Side-chain swaps in a minibinder against an NAD(P)-binding domain

The target was an NAD(P)-binding domain-containing protein from Betaproteobacteria.

Target sequence: MSGCDLLLFGATRNTGLHIARLATKRGEKIAAMVRGGSDASALKKLDVKVLEGDAFEVDDCIQAIDQTCPRRVVSLMGGKNLEGRRVCGEGNINVIRALENSAPVERFVLVTSMGCGEQFAGLNGNVKKFLGEALLAKTEAEDYLRLSGLSWTIVRPGGLNNEPATGAFCLLDAPDRNRQGYVSREDVAAAVLKILDDADYLYRATTVQCDLPIRESVDA

Starting minibinder: MKTPSELFDYFMNSGDSSELYALLSDEEIQALAEYFYFDGAEPPPEIREAFERVVREWNERNA

Predicted complex (target, then binder):
């Protein structure tokens, strides 16, 4: 089984698909594990090797890693299934467990969110009410990763939009409230690819925000 | 003018949320929040369309 440069979890759409596009454009050999029944057509158009698997099953994660022998891995999984189980927690922990049971990768990047970990306590009531359960699940995966033996980076994007990439993103230790709260999914993808091979981010959690100041709430 | 994500952020963090709560249930708001803040599941089309109407009307009033 020939190896790949990058294995993606959570790449059928949104930020993960942007990562696949950008990495393919720069000549990398990409694989992705997708959930059964997902629309993988955009990935297949990019010549990404698509493997089917359920992230709630650690053996599926192990098989995806073993079949692709990746140099680096990125996970962007989110959402919950019909039973209410959150893949951003349990699924990511299964990926980490699978990586611990496989040949070493050069880097694992876990994409979570601003508001995870130590950032949770400062969140306002609306954010905690509507996002708290997901943020705590993502934090659980971060905590598990921090205790692993993997070469890891945690990426915590702010709120997301679908605007074109600006190239104007910042990588920060903590959220900066003087910046816009939203960053484009395409800029996050660029940030992840910048971080993926960058030794300065090994064993770090970094926040991704738009590098532009907060816009006025009323404009022309 | 605000984009949908900017207006949602405004309602969630710094603005008057009463308009949002008048139109959508907690479950619908949660679906939009997960969409705008995470790469989670897409909200049902009717919820997305309802919020896009809110954004258009707000922008017209505040143009």
């Amino acid at each position: 089984m020939s190896g790949c440069d990058l294995l993606l979890f959570g790449a059928t759409r949104n930020t993960g698909l942007h990562i696949a596009r950008l990495a393919t454009k720069r000549g990398e050999k990409i694989a992705a594990m997708v959930r059964g029944g997902s629309d993988a057509s955009a990935l297949k158009k990019l010549d990404v090797k698509v493997l089917e698997g359920d992230a709630f099953e650690v053996d599926d994660c192990i098989q995806a890693i073993d079949q692709t022998c990746p140099r680096r891995v990125v996970s962007l999984m989110g959402g919950k299934n019909l039973e209410g189980r959150r893949v951003c927690g349990e699924g990511n922990i299964n990926v980490i467990r699978a990586l611990e049971n496989s040949a070493p990768v050069e880097r694992f990047v876990l994409v979570t969110s601003m508001g995870c970990g130590e950032q949770f306590a400062g969140l306002n009531g609306n954010v905690k009410k509507f996002l708290g359960e997901a943020l705590l699940a993502k934090t659980e995966a971060e905590d598990y990763l921090r205790l692993s033996g993997l070469s890891w980076t945690i990426v915590r994007p702010g709120g997301l939009n679908n605007e074109p990439a600006t190239g104007a993103f910042c990588l920060l230790d903590a959220p900066d409230r003087n910046r816009q709260g939203y960053v484009s999914r395409e800029d996050v993808a660029a940030a992840v690819l910048k971080i993926l091979d960058d030794a300065d981010y090994l064993y770090r959690a970094t926040t991704v925000q738009c590098d532009l100041p907060i816009r006025e709430s009323v404009d022309a | 003018m605000k984009t949908p994500s900017e207006l949602f952020d405004y309602f969630m963090n710094s603005g008057d949320s009463s308009e949002l709560y008048a139109l959508l249930s907690d479950e619908e708001i949660q679906a939009l929040a997960e969409y705008f803040y995470f790469d989670g599941a897409e909200p049902p089309p009717e919820i997305r369309e309802a919020f896009e109407r809110v954004v258009r009307e707000w922008n017209e009033r505040n143009a």

All structures and binding changes described here came from computer evaluation of predicted interfaces, and none were measured.

The first variant combined E6K with D39A and was predicted to bind about as well as the starting design, its parent. In binder helix 1, Glu6 had formed a salt bridge with target Arg215, and Lys6 paired with target Asp219 instead. Binder loop residue Asp39 had rested on target Asn14, hydrogen bonded to Thr15 and paired with Arg185, whereas Ala39 only lay against Thr15. The Asp39 carboxylate may therefore have been dispensable, unless Lys6 masked its loss. The starting design remained the parent.

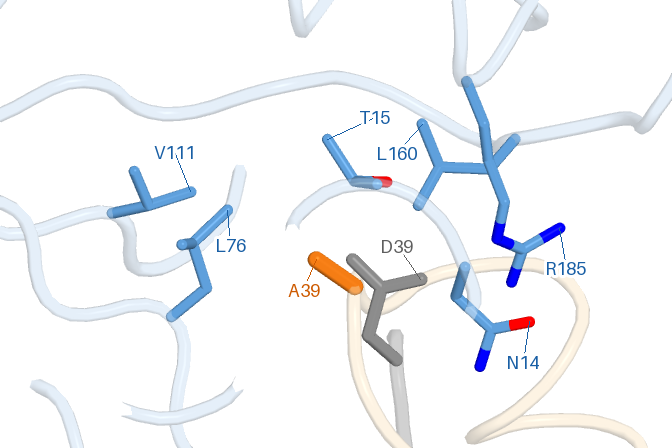
D39A near target Asn14, Thr15 and Arg185, with the old side chain gray, the new one orange and target residues blue. Here and below, any dashes link polar atoms that lie close in one sampled model; the discussion ignores those that don't recur across predictions.

Pairing F36R with D39R was expected to reduce affinity sharply, and neither was kept. Phe36, in binder helix 3, had shared a backbone hydrogen bond with target Leu160, while Asp39 had paired with target Arg185. Extra positive charge near that arginine could have been repulsive, but the variant could not be placed reliably on the target, so the cause stayed uncertain.

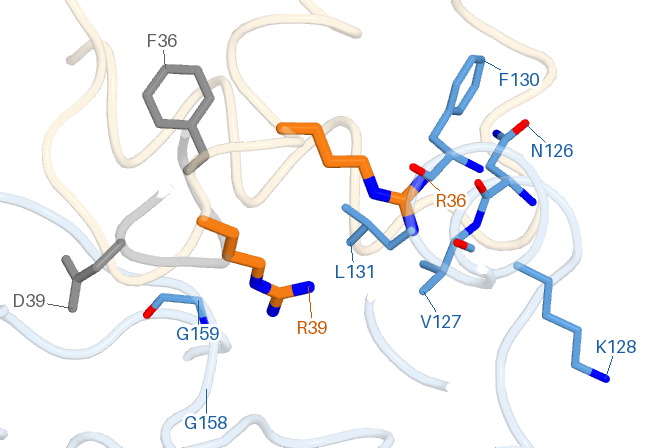
F36R and D39R laid onto the parent's pose, with target Val127, Phe130, Leu131 and Gly159.

E34R left predicted binding essentially unchanged and was not carried forward. This helix 3 swap replaced a salt bridge to target Arg86 with a like charge beside it. Meanwhile, binder Glu6 took over from Ser5 and Asp9 at target Tyr182. Tolerance of a charge reversal suggested that the salt bridge contributed little, as is common for ion pairs exposed to water.

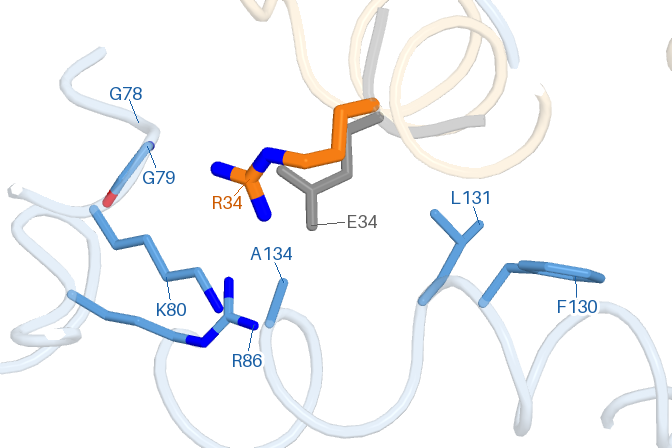
E34R beside target Lys80, Arg86 and Phe130.

With S5Q, expected affinity stayed about level, so the parent stood. Ser5 in binder helix 1 had leaned on target Tyr182 and made a backbone hydrogen bond to it. The longer glutamine only grazed target Leu160 and Asn161, which implied that the serine's contacts were of minor importance.

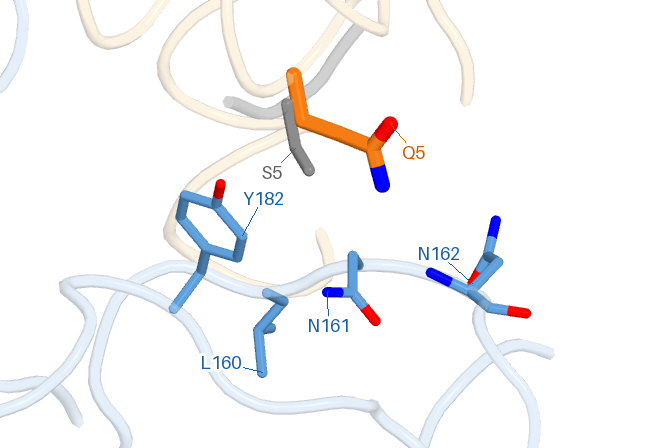
S5Q near target Leu160, Asn161 and Tyr182.

M12L was predicted to be neutral for binding and was set aside. From helix 1, leucine covered target Asn126, Val127 and Phe130 just as methionine had, while the backbone hydrogen bond moved from target Asn126 to Asn124. Either hydrophobic side chain seemed to suit this patch.

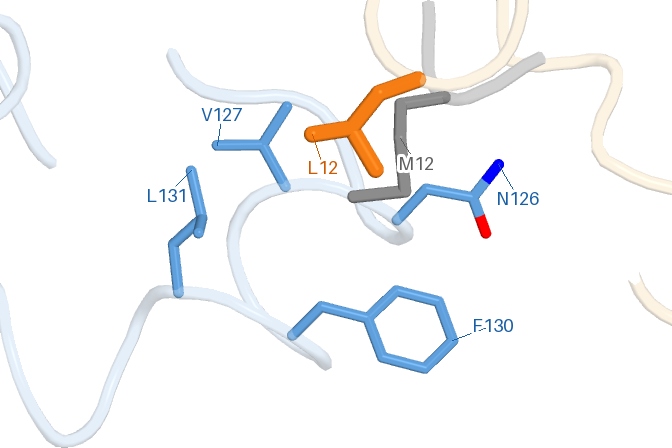
M12L against target Asn126, Val127 and Phe130.

Swapping in S17T made no appreciable difference to predicted binding, and serine stayed. This binder loop residue had only brushed target Asn126, and threonine held no lasting contact. Both were probably too short to engage the target helix.

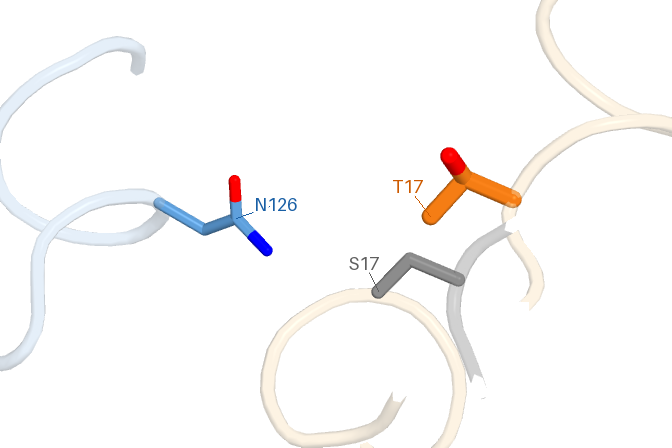
S17T with target Asn126.

The variant carrying E6W and F36Y was expected to match the parent's affinity and did not replace it. Trp6 gave up the salt bridge to target Arg215 without finding another partner. Tyr36 preserved the backbone bond to target Leu160 and added packing against Tyr182, while binder Asn13 lost its hydrogen bond to target Asn124. The gains and losses may have cancelled, or each may have been small.

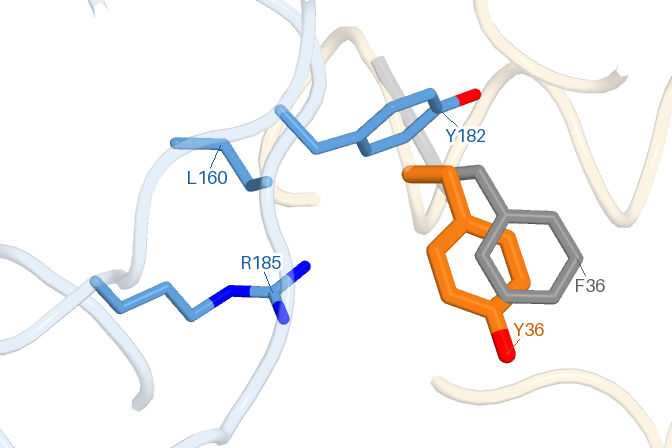
F36Y among target Leu160, Tyr182 and Arg185.

E34W was predicted to impair binding and was dropped. Glu34 had paired with target Arg86, but no dependable bound structure emerged for the tryptophan. Since arginine had broken the same salt bridge without penalty, the bulky, rigid ring was a likelier cause than the missing negative charge.

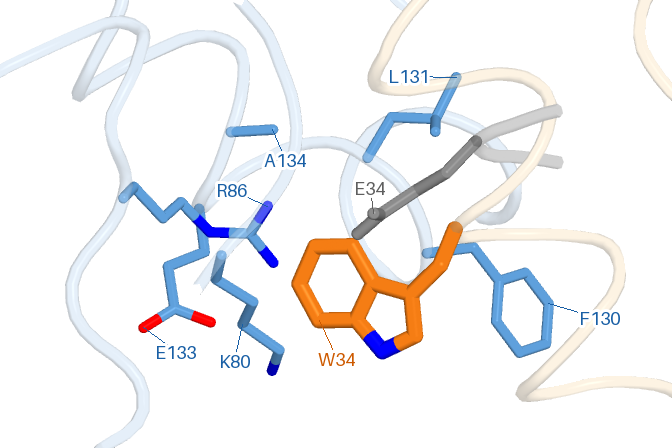
E34W laid onto the parent's pose, near target Arg86, Phe130 and Ala134.

Together, E34D and G40T had little effect on expected affinity, and the parent was retained. Asp34, shorter than glutamate, no longer reached target Arg86. In the binder loop, Gly40 had skimmed target Arg13, Asn14 and Gly78, and Thr40 made a backbone hydrogen bond to Asn14. Once again, the Arg86 salt bridge looked optional.

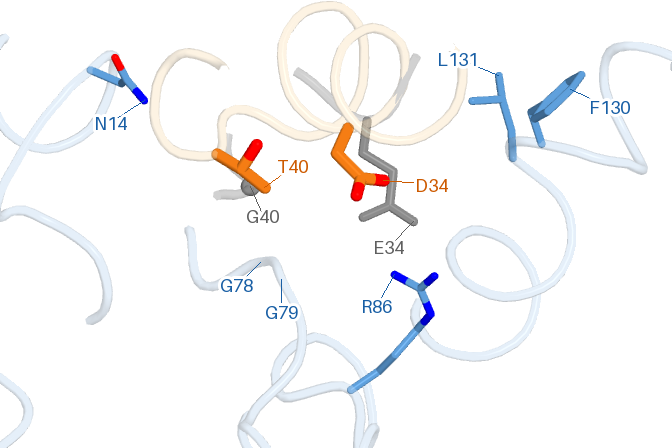
E34D and G40T with target Asn14, Gly78 and Arg86.

E34Y plus D39S was predicted to impair binding severely, so both were discarded. They removed the binder carboxylates that had paired with target Arg86 and Arg185, and the resulting complex was too uncertain to interpret. An aromatic ring at position 34 echoed E34W, but the blame could not be divided between the swaps.

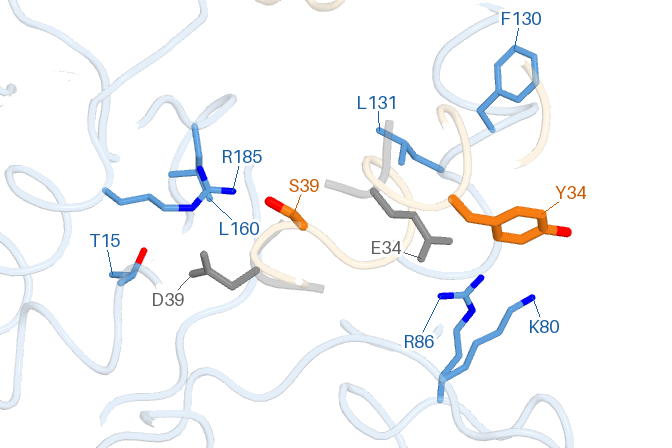
E34Y and D39S laid onto the parent's pose, with target Thr15, Arg86 and Arg185.

Combining S17M with A41P was expected to enhance affinity, and this variant became the parent. Where serine had hardly reached the target, Met17 lay against its Asn126 and Phe130. Binder Tyr21 left those residues and hydrogen bonded to target Lys129. Pro41, also in a loop, only grazed target Arg13, as alanine had. Methionine's hydrophobic reach was a plausible explanation, consistent with the neutral threonine, although proline might have helped by stiffening its loop. Neither was tested alone.

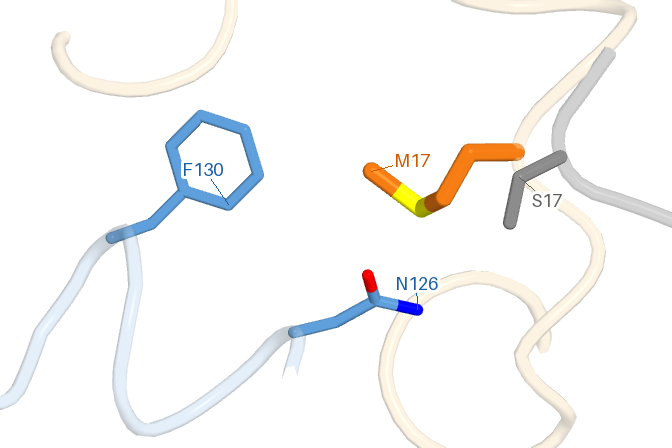
S17M beside target Asn126 and Phe130.

On that background, D9F was predicted to improve binding and was carried forward. Asp9 in helix 1 had no stable partner in this parent, whereas Phe9 settled against target Gly159 and Tyr182. Binder Met12 also regained its contacts with target Asn126, while binder Tyr37 lost touch with Gly159. Glycine leaves room for a ring to approach the backbone and tyrosine offers an aromatic face, so phenylalanine probably buried surface that a small charged residue could not.

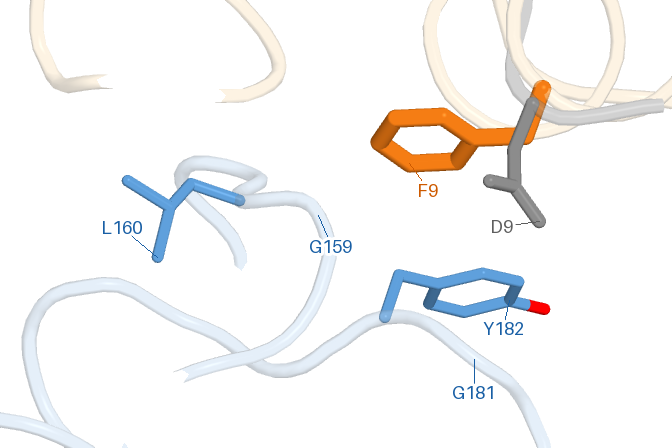
D9F with target Gly159, Leu160 and Tyr182.

I29F was expected to reduce affinity, and isoleucine stayed. Both side chains reached from binder helix 3 to target Phe130. With the larger ring present, however, binder Met12 lost its hold on target Asn126 and Phe130 and shifted toward Leu131. Phenylalanine seemed to crowd a cluster that was already well filled.

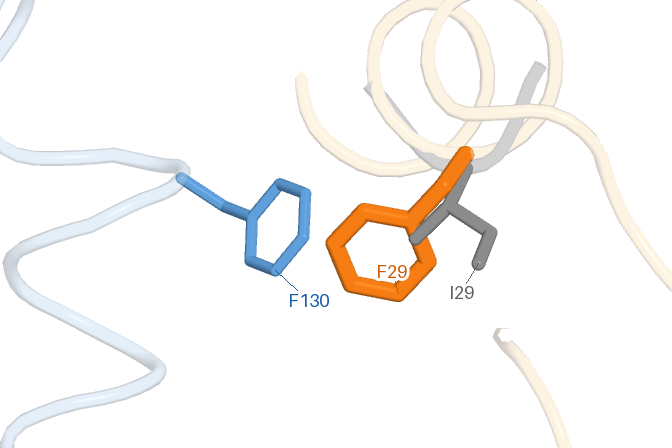
I29F against target Phe130.

For S5H with G15H, predicted binding hardly moved, and neither swap was adopted. Ser5 had touched target Asn161 in this parent, and His5 added a hydrogen bond to it along with packing against Tyr182. In the binder loop, His15 lost the faint contact that glycine had made with target Asn126. The richer contacts at position 5 brought no evident net benefit.

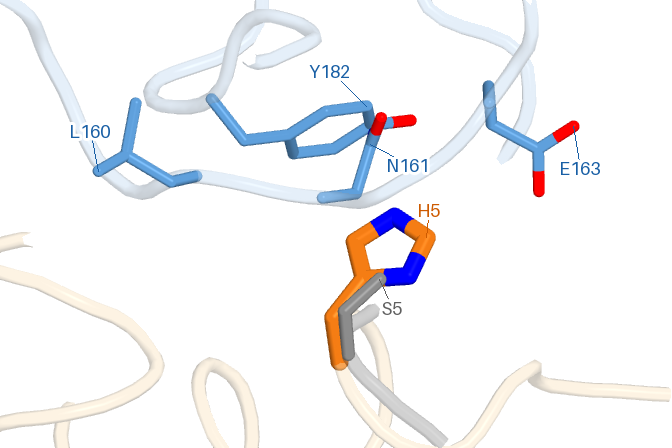
S5H near target Leu160, Asn161 and Tyr182.

A variant with M12E and F38M was predicted to impair binding and went no further. Glu12 merely skimmed target Asn124, Asn126 and Val127, giving up methionine's packing, including that with Phe130. In helix 3, Met38 kept phenylalanine's contacts with target Leu131, Ala134, Leu135 and Lys138 but lost Ser113. Binder Phe9 also slipped off target Gly159 and Tyr182. Putting a charge on the hydrophobic patch that had accepted Leu12 was the more obvious suspect, though the pairing left this unproven.

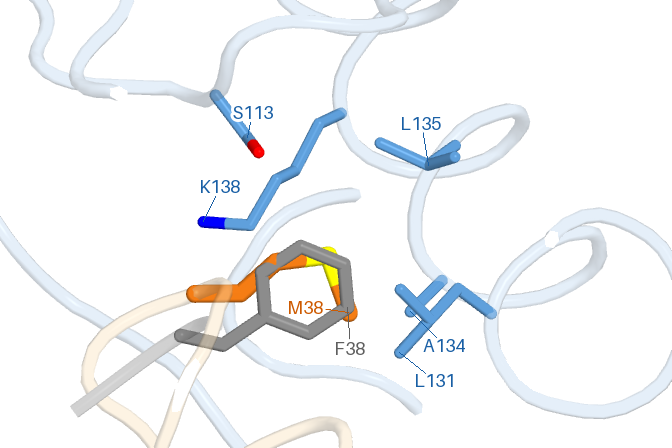
F38M among target Ser113, Leu131, Ala134, Leu135 and Lys138.

I29Y together with D39E was expected to reduce affinity greatly, leaving the parent in place. Tyr29 still met target Phe130. Glu39 retained a hydrogen bond to target Thr15 and the Arg185 salt bridge, but lost aspartate's bond to the Thr15 backbone and its close fit against Asn14, Thr15 and Leu160. Binder Asn13 and Tyr21 lost hydrogen bonds too. Crowding at position 29, as suspected for phenylalanine, may have combined with an acid too long for its site.

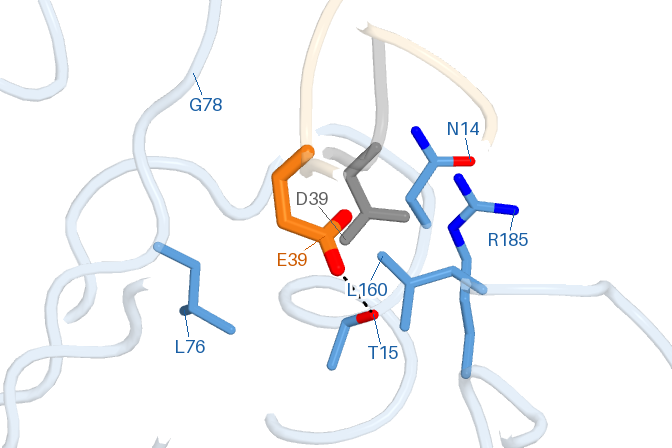
D39E with target Asn14, Thr15, Leu160 and Arg185.

F38V was predicted to improve binding and joined the parent. Valine kept contact with target Leu131 and Lys138 while giving up Ser113, Ala134 and Leu135. Its binder neighbor Tyr37 gained a backbone hydrogen bond to target Ser113 and packing against Val127. The smaller side chain perhaps let the end of helix 3 seat better. The Ser113 bond had also appeared with Met38, where the accompanying Glu12 could have hidden any benefit.

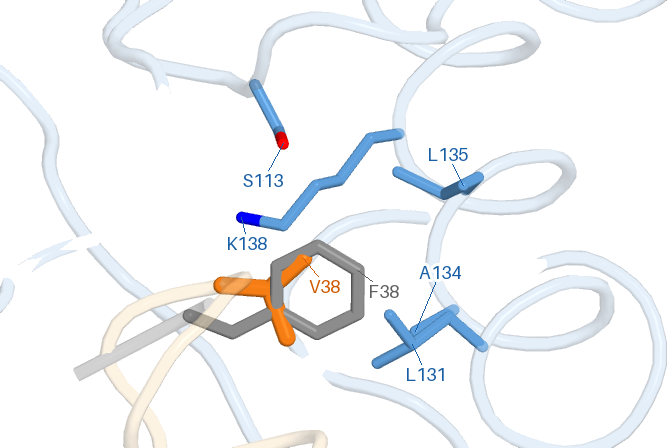
F38V among target Ser113, Leu131, Ala134, Leu135 and Lys138.

With F9E, affinity was expected to fall, so phenylalanine was retained. Its ring had covered target Gly159, Leu160 and Tyr182, whereas glutamate only brushed Gly181 and Tyr182. Binder Gln30 also lost its hydrogen bond to the backbone of target Phe130. Both acids had now fared worse than phenylalanine here, supporting a need for nonpolar packing.

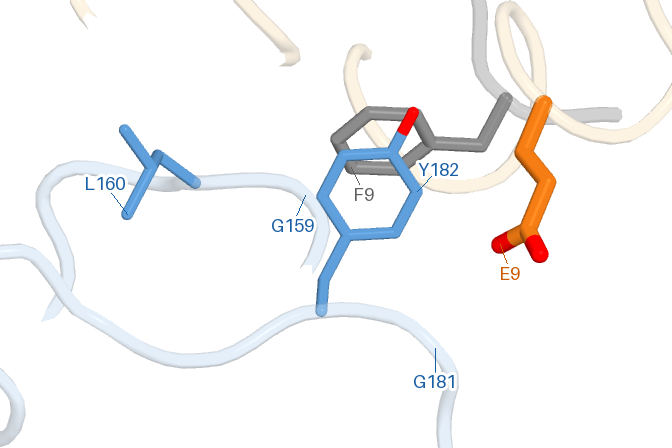
F9E near target Gly159, Gly181 and Tyr182.

The best design overall carried D9F, S17M, F38V and A41P, and was predicted to bind far better than the start, with a confidently modelled interface.

Final minibinder: MKTPSELFFYFMNSGDMSELYALLSDEEIQALAEYFYVDGPEPPPEIREAFERVVREWNERNA

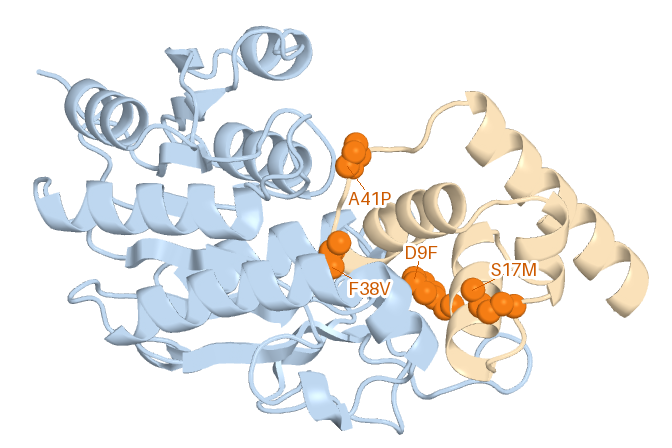
The final complex, with the target pale blue, the binder pale orange and side chains that differ from the start as orange spheres.

Overall, the predictions favored well-fitted hydrophobic side chains on two target surfaces. The patch around target Gly159, Leu160 and Tyr182 preferred phenylalanine at binder position 9. The target helix running from Asn126 to Lys138 was best served by methionine or leucine at binder position 12, isoleucine at 29 and a compact valine at 38. Met17 joined that cluster, though its predicted benefit was seen only alongside Pro41.

Among the polar contacts, binder Asp39 fitted target Asn14, Thr15 and Arg185 and was the safest choice, although alanine was tolerated in one pairing. Phenylalanine or tyrosine at binder position 36 preserved the backbone bond to target Leu160. Binder positions 5, 6, 15 and 40, and the charge at 34, appeared to matter little.

The predictions argued against acids at binder position 9 and aromatic rings at 29 or 34. On the weaker evidence of paired swaps, they also disfavored glutamate at 12, arginine at 36, and arginine, serine or glutamate at 39.